# Mutating a minibinder against a polyketide cyclase

The target is a polyketide cyclase from Nitrososphaerota, or possibly one domain of it. Its site is a surface of β-strands and an adjoining loop, where charged and nonpolar side chains mingle.

Target sequence: MGQLVRVPKIILEKTIRAKREHVFGIVANYENFQNLLPQYFTSVRVRSVRENIAVVEEHLQVGSREFVMMTKHVTKYPETHEVFVIGGDAKGSHFVEQFESVPDGTKLTVNANIKLGGISKIVGVFAKKKIALEFGKIMDEFAKIAET

The starting design is a helical minibinder of 93 residues: NRLVDLIVRAVARRARRRVSPRQLRRFRRRLRRFLRRALRGIRRPSRRELLEISFDVYGLAMANGILDPSEVDRFVKDNDLEDVLERAQREAE

Modelled complex:
């Protein structure tokens, strides 16, 4: 077994009382993340866009730690939003957001595989649990914005 | 200079599609100009600075048609420009 630390999979489900297209336009709209949640997204720079694929530079504040990342966003409006962390902090991480219309609004399902390299491996599981809690807070804030 | 040559070689070798000599020359010129400006007055860039420079280089490569956004994750997997820049910095020392 050559693996240092297994990445715990994060699965979040949330029912948001808003139309799927509106929820998607809030939660998957990476261009607006810094405007909507500047306390978390301290910098967002879209580097390239081709069709439904964008390469974005993101600075994300997670607790006391800032992640500087290059991400690839793949969207299928209004159903899915995938994010691949392709460079920088948390490189190799992958997020899949799925949006389903339901009678009460929109069911958002997030499957996240987070990879922490370098010094972060030393603090392993505890750091990943903390990151999962902070990610949940970020998603809760998006949900509140979508419902208003 | 030597850093420009290293980056251009890395990007050109890893490009999935044929890249015309004209596209590569344009990318090389723009990369040289960018790196001179980005590194002006900096003797030893910090890790954060190297990361941001590498992100800007990827952006430049995509803007000049050298890398397609759909291919960038495969490219980074094979040859991360942050690592290229760090090695070049160590070799300059």
């Amino acid at each position: 077994m050559g693996q240092l630390v297994r990445v715990p999979k994060i699965i979040l489900e949330k029912t948001i009382r808003a139309k799927r297209e509106h929820v998607f336009g809030i939660v998957a709209n990476y261009e607006n993340f810094q405007n909507l949640l500047p306390q978390y997204f301290t910098s967002v720079r879209v580097r390239s866009v081709r069709e439904n694929i964008a390469v974005v530079e993101e600075h994300l504040q997670v607790g006391s730690r800032e992640f500087v990342m290059m991400t690839k966003h793949v969207t299928k409006y209004p159903e899915t939003h995938e994010v691949f962390v392709i460079g920088g902090d948390a490189k190799g991480s992958h997020f899949v957001e799925q949006f389903e219309s339901v009678p009460d609004g929109t069911k958002l399902t997030v499957n996240a595989n987070i990879k922490l390299g370098g010094i972060s491996k030393i603090v392993g599981v505890f750091a990943k649990k903390k990151i999962a809690l902070e990610f949940g807070k970020i998603m809760d804030e998006f949900a509140k914005i979508a419902e208003t | 200079n030597r850093l420009v040559d290293l980056i251009v070689r890395a990007v050109a070798r890893r490009a999935r599609r044929r890249v015309s000599p004209r596209q590569l020359r344009r990318f090389r010129r723009r990369l040289r100009r960018f790196l001179r400006r980005a590194l002006r007055g900096i003797r030893r860039p910090s890790r954060r600075e190297l990361l941001e420079i590498s992100f800007d280089v990827y952006g430049l490569a995509m803007a000049n048609g050298i890398l397609d956004p759909s291919e960038v994750d495969r490219f980074v997997k094979d040859n991360d420009l942050e690592d290229v820049l760090e090695r070049a910095q160590r070799e300059a020392e």

All structures and binding effects here are computed, and none has been measured. Each trial mutates the best design so far and is compared with it.

## Trial 1

Binder R48 forms a salt bridge with target E66 and touches target V68. Binder F55 lies across target E57, V68, M69, M70, G87 and G88, and binder V72 meets target I86. What do R48M, F55L and V72A do together?

They bring a large predicted loss, and no reliable placement on the target emerges. Removing a charge while shrinking two nonpolar side chains probably takes away too much grip, though their shares cannot be separated.

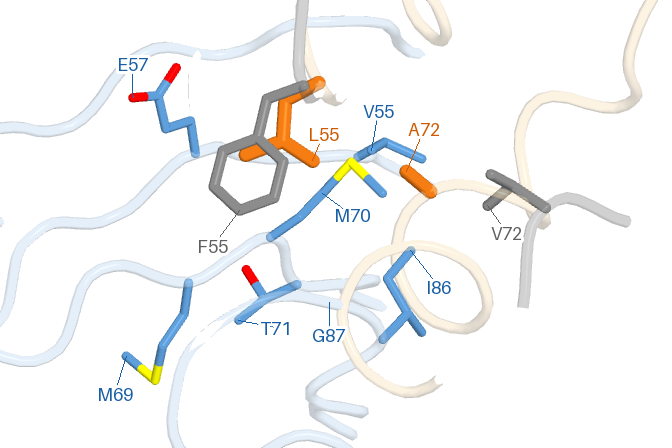
F55L and V72A on the earlier pose near target M70 and I86, with old side chains gray, new ones orange and target residues blue. The close-ups each come from a single predicted structure, whose polar contacts are dashed; only those that persist from model to model count as bonds in the text.

## Trial 2

Binder G59 grazes target R47, while binder D73 touches target I86 and pairs with target K72. How do G59N and D73E fare?

The pair is predicted to diminish binding sharply, leaving the binder's position uncertain. Asparagine may crowd a spot where glycine fits, or the longer glutamate may misalign the salt bridge.

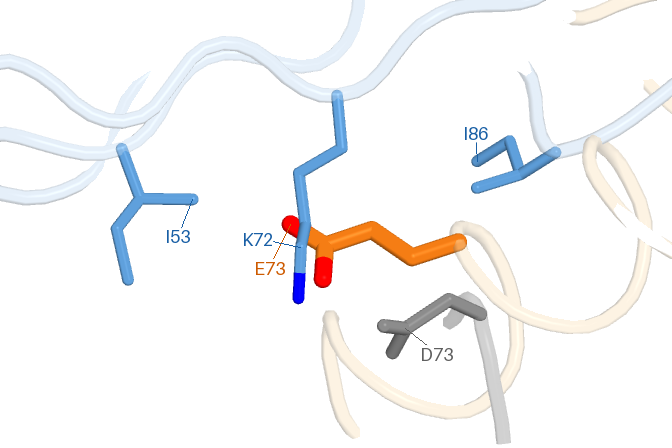
D73E on the earlier pose, with target I53, K72 and I86.

## Trial 3

Binder L51 rests against target G88, and binder Y58 against target M70. What follows from L51Y and Y58L?

A large predicted loss follows, with no dependable model of the complex. Tyrosine may be too bulky beside the target's loop, and leucine may cover the methionine less well than a flat ring does.

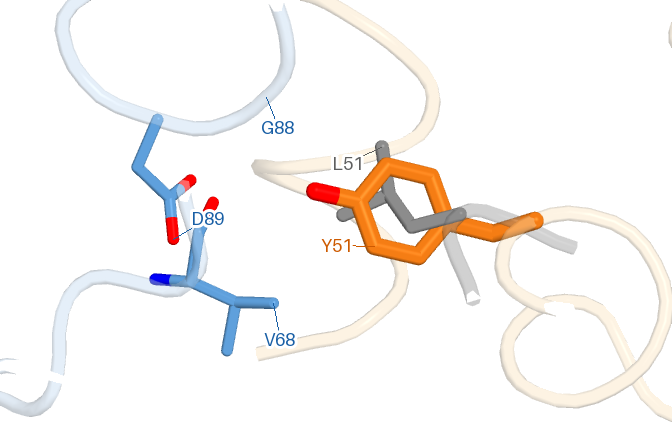
L51Y on the earlier pose, with target V68, G88 and D89.

## Trial 4

Neither A15 in the binder's first helix nor A61 in its third keeps contact with the target. What comes of A15V and A61S?

The result is a large predicted gain, and both mutations are carried forward. Neither new residue holds a target contact. Elsewhere, binder P69 now reaches target S48, and binder R47 loses its salt bridge with target D89. These shifts do not clearly explain the gain, which may reflect how the binder's helices settle.

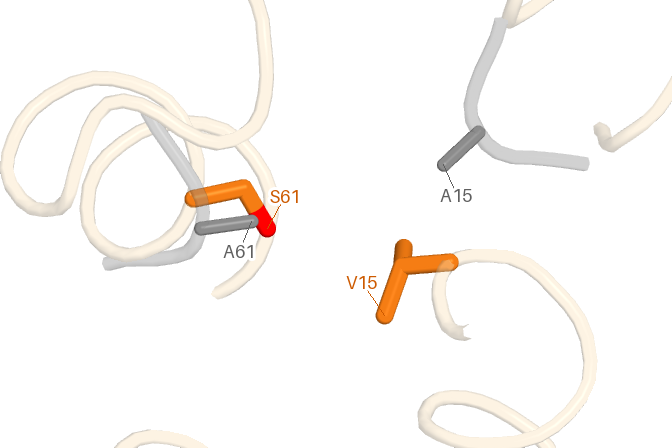
A15V and A61S, with the old binder overlaid on the new pose and no target residue near enough to draw.

## Trial 5

Binder R48 engages target E66 and V68, and binder P69, in a loop, lies against target S48 and R50. What is the effect of R48P and P69K?

Binding is predicted to diminish greatly, and no trustworthy arrangement is found. Proline cannot make the salt bridge and may disturb the third helix, while lysine could loosen the loop and repel target R50.

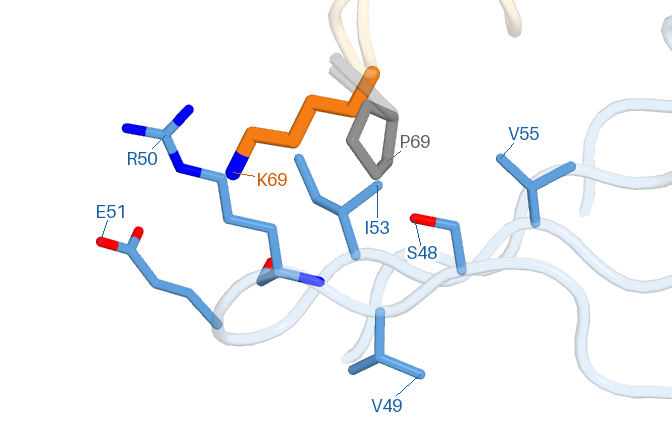
P69K on the earlier pose, near target S48, V49 and R50.

## Trial 6

Binder V72 now sits against target V55 and I86, and binder D80 forms a salt bridge with target K91. How does the design respond to V72A and D80L?

It suffers a large predicted loss. Alanine only brushes valine's former partners, and leucine skims target K91 with no charge to offer. Binder D73 and V76 pick up contact with target I86, apparently too little to make up for the thinner packing and missing salt bridge.

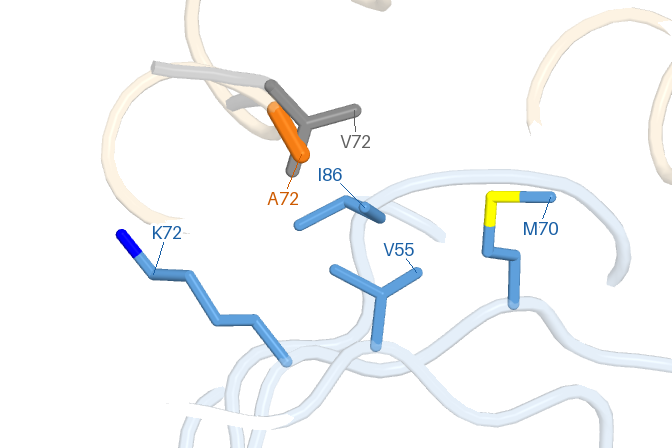
V72A beside target V55, M70, K72 and I86.

## Trial 7

F34, in the binder's second helix, has no lasting contact with the target. What does F34M do?

It is predicted to boost binding and joins the best design so far. The methionine also stays clear of the target, so contacts offer no explanation. A flexible side chain may suit the binder's own packing.

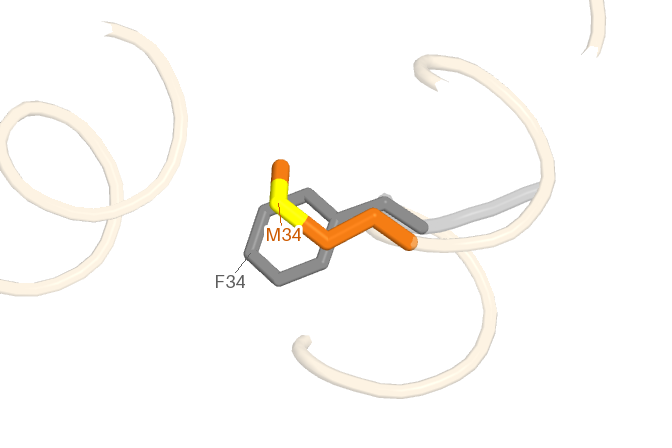
F34M, with no target residue near enough to draw.

## Trial 8

Binder M62 nestles against target S48 and V55. How does M62L compare?

Predicted binding is essentially unchanged, and the mutation is set aside. Leucine meets the same target residues, suggesting that either medium-sized nonpolar side chain fills this space.

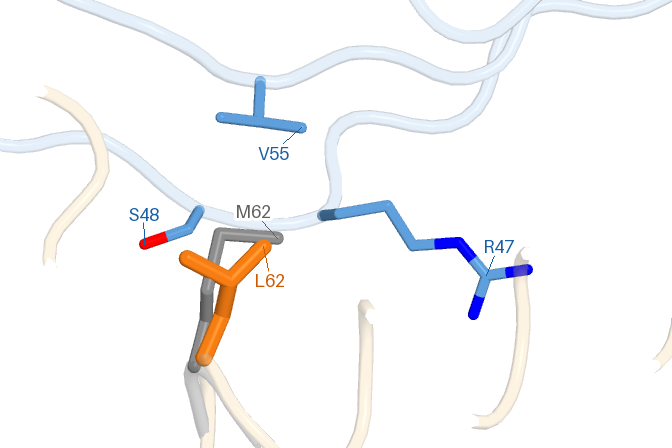
M62L beside target R47, S48 and V55.

## Trial 9

Binder L51 contacts target G88, binder E52 grazes target H59 and V68, and binder M62 meets target S48 and V55. What happens with L51I, E52L and M62L?

The combination gives a predicted gain, and all three are kept. Binder I51 only skims target V68 and G88, binder L52 settles against target V68, and binder L62 keeps methionine's partners. Since M62L alone makes little difference, the benefit probably involves the other two. Replacing a charge with a nonpolar group beside a valine is a plausible cause, but it is not isolated.

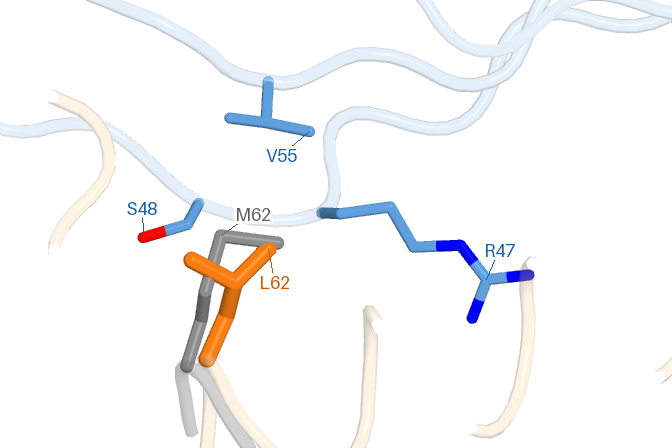
M62L with target R47, S48 and V55.

## Trial 10

Binder F55 spans target E57, V68, M69, M70, G87 and G88. What does adding a hydroxyl through F55Y do?

This one mutation is predicted to diminish binding drastically, and the complex can no longer be modelled with confidence. The ring presumably fits so closely that a hydroxyl finds no room or is buried without a good partner.

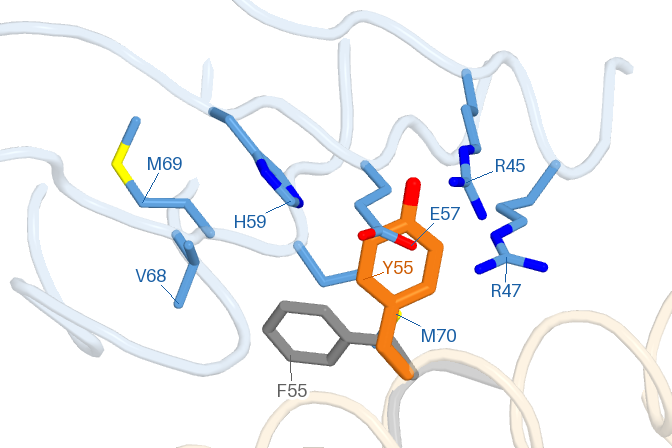
F55Y on the earlier pose, among target R47, E57, V68 and M70.

## Trial 11

Binder L62 touches target S48 and V55, and binder D80 pairs with target K91. How do L62Y and D80K turn out?

They produce a large predicted loss, with no well-defined binding position. Tyrosine may overfill a space that accepts methionine or leucine, and lysine would face a like charge on target K91. Either could be responsible.

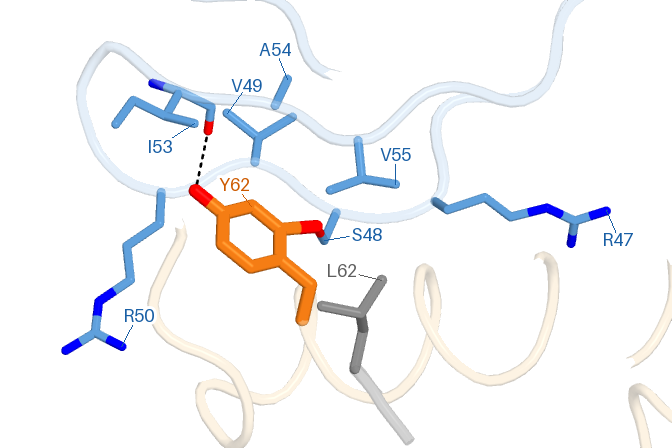
L62Y near target R47, S48, R50 and V55.

## Trial 12

Binder R48 and D80 form salt bridges with target E66 and K91 respectively, and binder F55 covers the patch around target V68 and M70. What results from R48Q, F55W and D80F?

Again the predicted loss is large, and the binder has no reliable placement. Neither glutamine nor phenylalanine can make a salt bridge, and tryptophan may be too big for the patch, but no single mutation can be blamed.

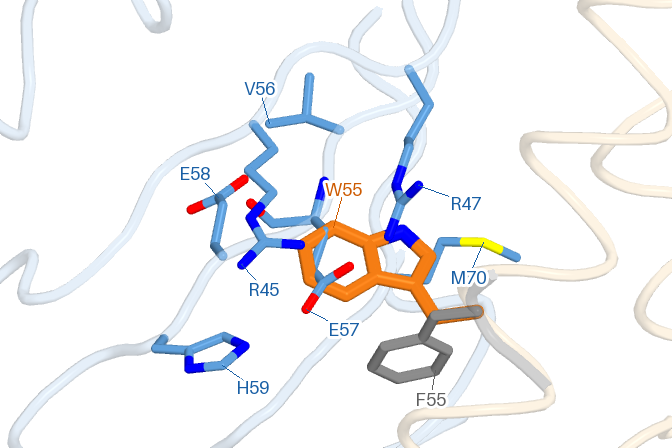
F55W on the earlier pose, near target R47, E57, H59 and M70.

## Trial 13

Binder L52 contacts target V68, binder Y58 contacts target M70, and binder P69 now lies along target S48, V49 and R50. What do L52K, Y58R and P69Y bring?

They are predicted to diminish binding greatly, although new contacts abound. Binder K52 forms a salt bridge with target E57 and a hydrogen bond to target H59. Binder R58 bonds to the backbone of target I86 but sits near the like charge of target K91. Binder Y69 hydrogen-bonds to target S48 and K72 and reaches target I53 and V55.

Meanwhile, binder D68 loses its salt bridge with target R50, and binder L62 parts from target S48. The disturbed fit and charge repulsion may outweigh the added bonds.

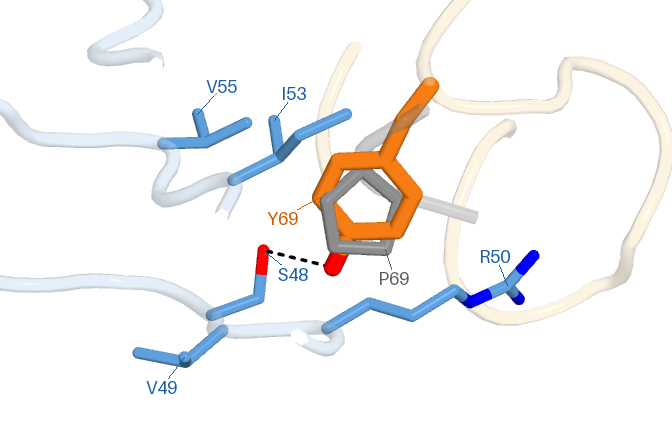
P69Y with target S48, V49, R50, I53 and V55.

## Trial 14

V76, in the binder's fourth helix, makes only glancing contact with target I86. How does V76L fare?

A large predicted loss results, even though leucine sits more fully against target I86. The contacts do not account for this, though a longer side chain might strain the seating of the helix.

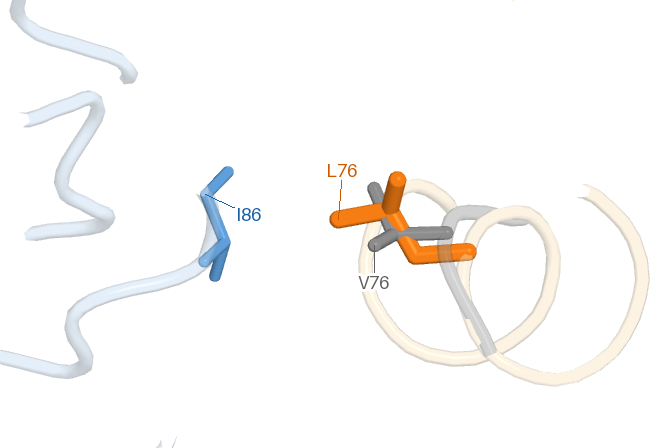
V76L beside target I86.

## Trial 15

Binder F55 stretches from target E57 to the G87–G88 turn, and binder V76 brushes target I86. What is the outcome of F55L with V76W?

Predicted binding diminishes steeply. Leucine keeps most of the ring's partners but misses target G88, and tryptophan finds no stable target contact. Binder Y58 and D73 gain contact with target I86, while binder V72 loses target V55 and I86. The fourth helix may be displaced, though the smaller side chain at binder position 55 could also contribute.

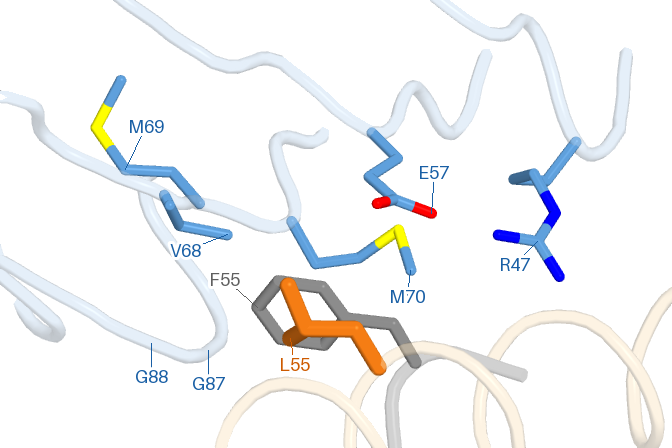
F55L among target E57, V68, M70, G87 and G88.

## Trial 16

Binder R48 pairs with target E66 and leans on target V68. What does R48A do by itself?

It gives a predicted loss, milder than those of the earlier combinations that alter this position. Alanine holds no target contact, and binder L52 also slips off target V68. Arginine therefore seems to supply a useful charge while steadying the neighboring packing.

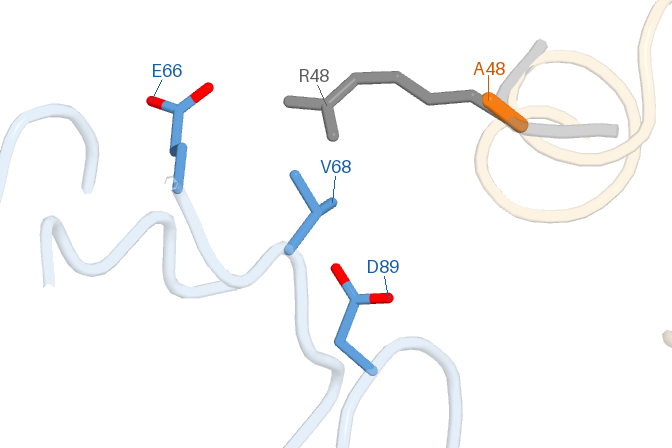
R48A with target E66, V68 and D89.

## Trial 17

Binder G59 lies just within reach of target R47. How does G59E affect the design?

It is predicted to diminish binding heavily. Glutamate does form a salt bridge with target R47, and binder I51 gains contact with target G88, but binder R48 and L52 both lose their packing against target V68. A side chain here probably shifts the third helix, which would also fit the result with asparagine in trial 2.

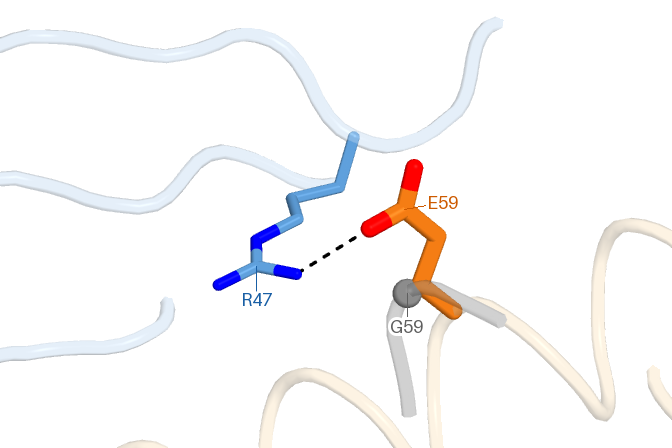
G59E beside target R47.

## Trial 18

Binder P69 rests along target S48, V49 and R50. What does P69Y do alone?

The predicted loss is large. Tyrosine keeps those partners, hydrogen-bonds to target S48 and extends to target I53 and V55. However, binder L62 loses target S48 and binder V72 loses target V55. The ring appears to displace its neighbors, and the loop may miss proline's rigidity. This mutation could account for much of the loss in trial 13.

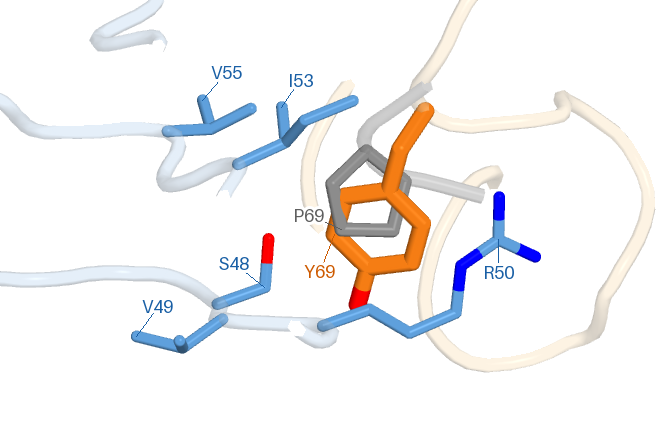
P69Y among target S48, V49, R50, I53 and V55.

## What this target wants from a binder

The best design overall comes from trial 9 and carries A15V, F34M, L51I, E52L, A61S and M62L: NRLVDLIVRAVARRVRRRVSPRQLRRFRRRLRRMLRRALRGIRRPSRRELILISFDVYGLSLANGILDPSEVDRFVKDNDLEDVLERAQREAE

It shows a large predicted gain over the start, and its interface is modelled with confidence.

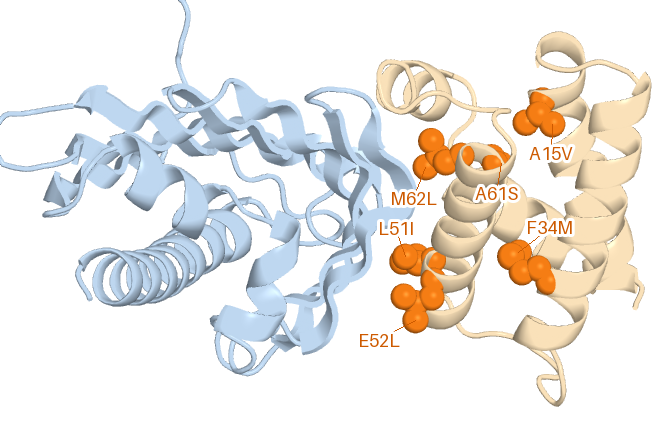
The final complex, with the target pale blue, the binder pale orange and side chains that differ from the start as orange spheres.

The predictions favor a closely fitted, nonpolar center. Binder F55 makes the broadest contact, across target V68, M70 and their neighbors, and even an added hydroxyl is poorly tolerated. Around it, binder L52 covers target V68, binder Y58 covers target M70, and binder V72 meets target V55 and I86. Leucine or methionine suits binder position 62.

The favored design surrounds this center with complementary charges: binder R48, D56, D68, D73 and D80 pair with target E66, R47, R50, K72 and K91 respectively. Binder E82 also engages target K91 and the backbone of target G88. Only R48 is tested alone, so the value of the others is less certain.

The predictions also favor keeping glycine at binder position 59, proline at 69 and valine at 76. Larger replacements there are best avoided, since they add contacts yet diminish predicted binding. Positions away from the interface deserve attention too, as A15V with A61S, and then F34M, yield predicted gains without any lasting target contact of their own.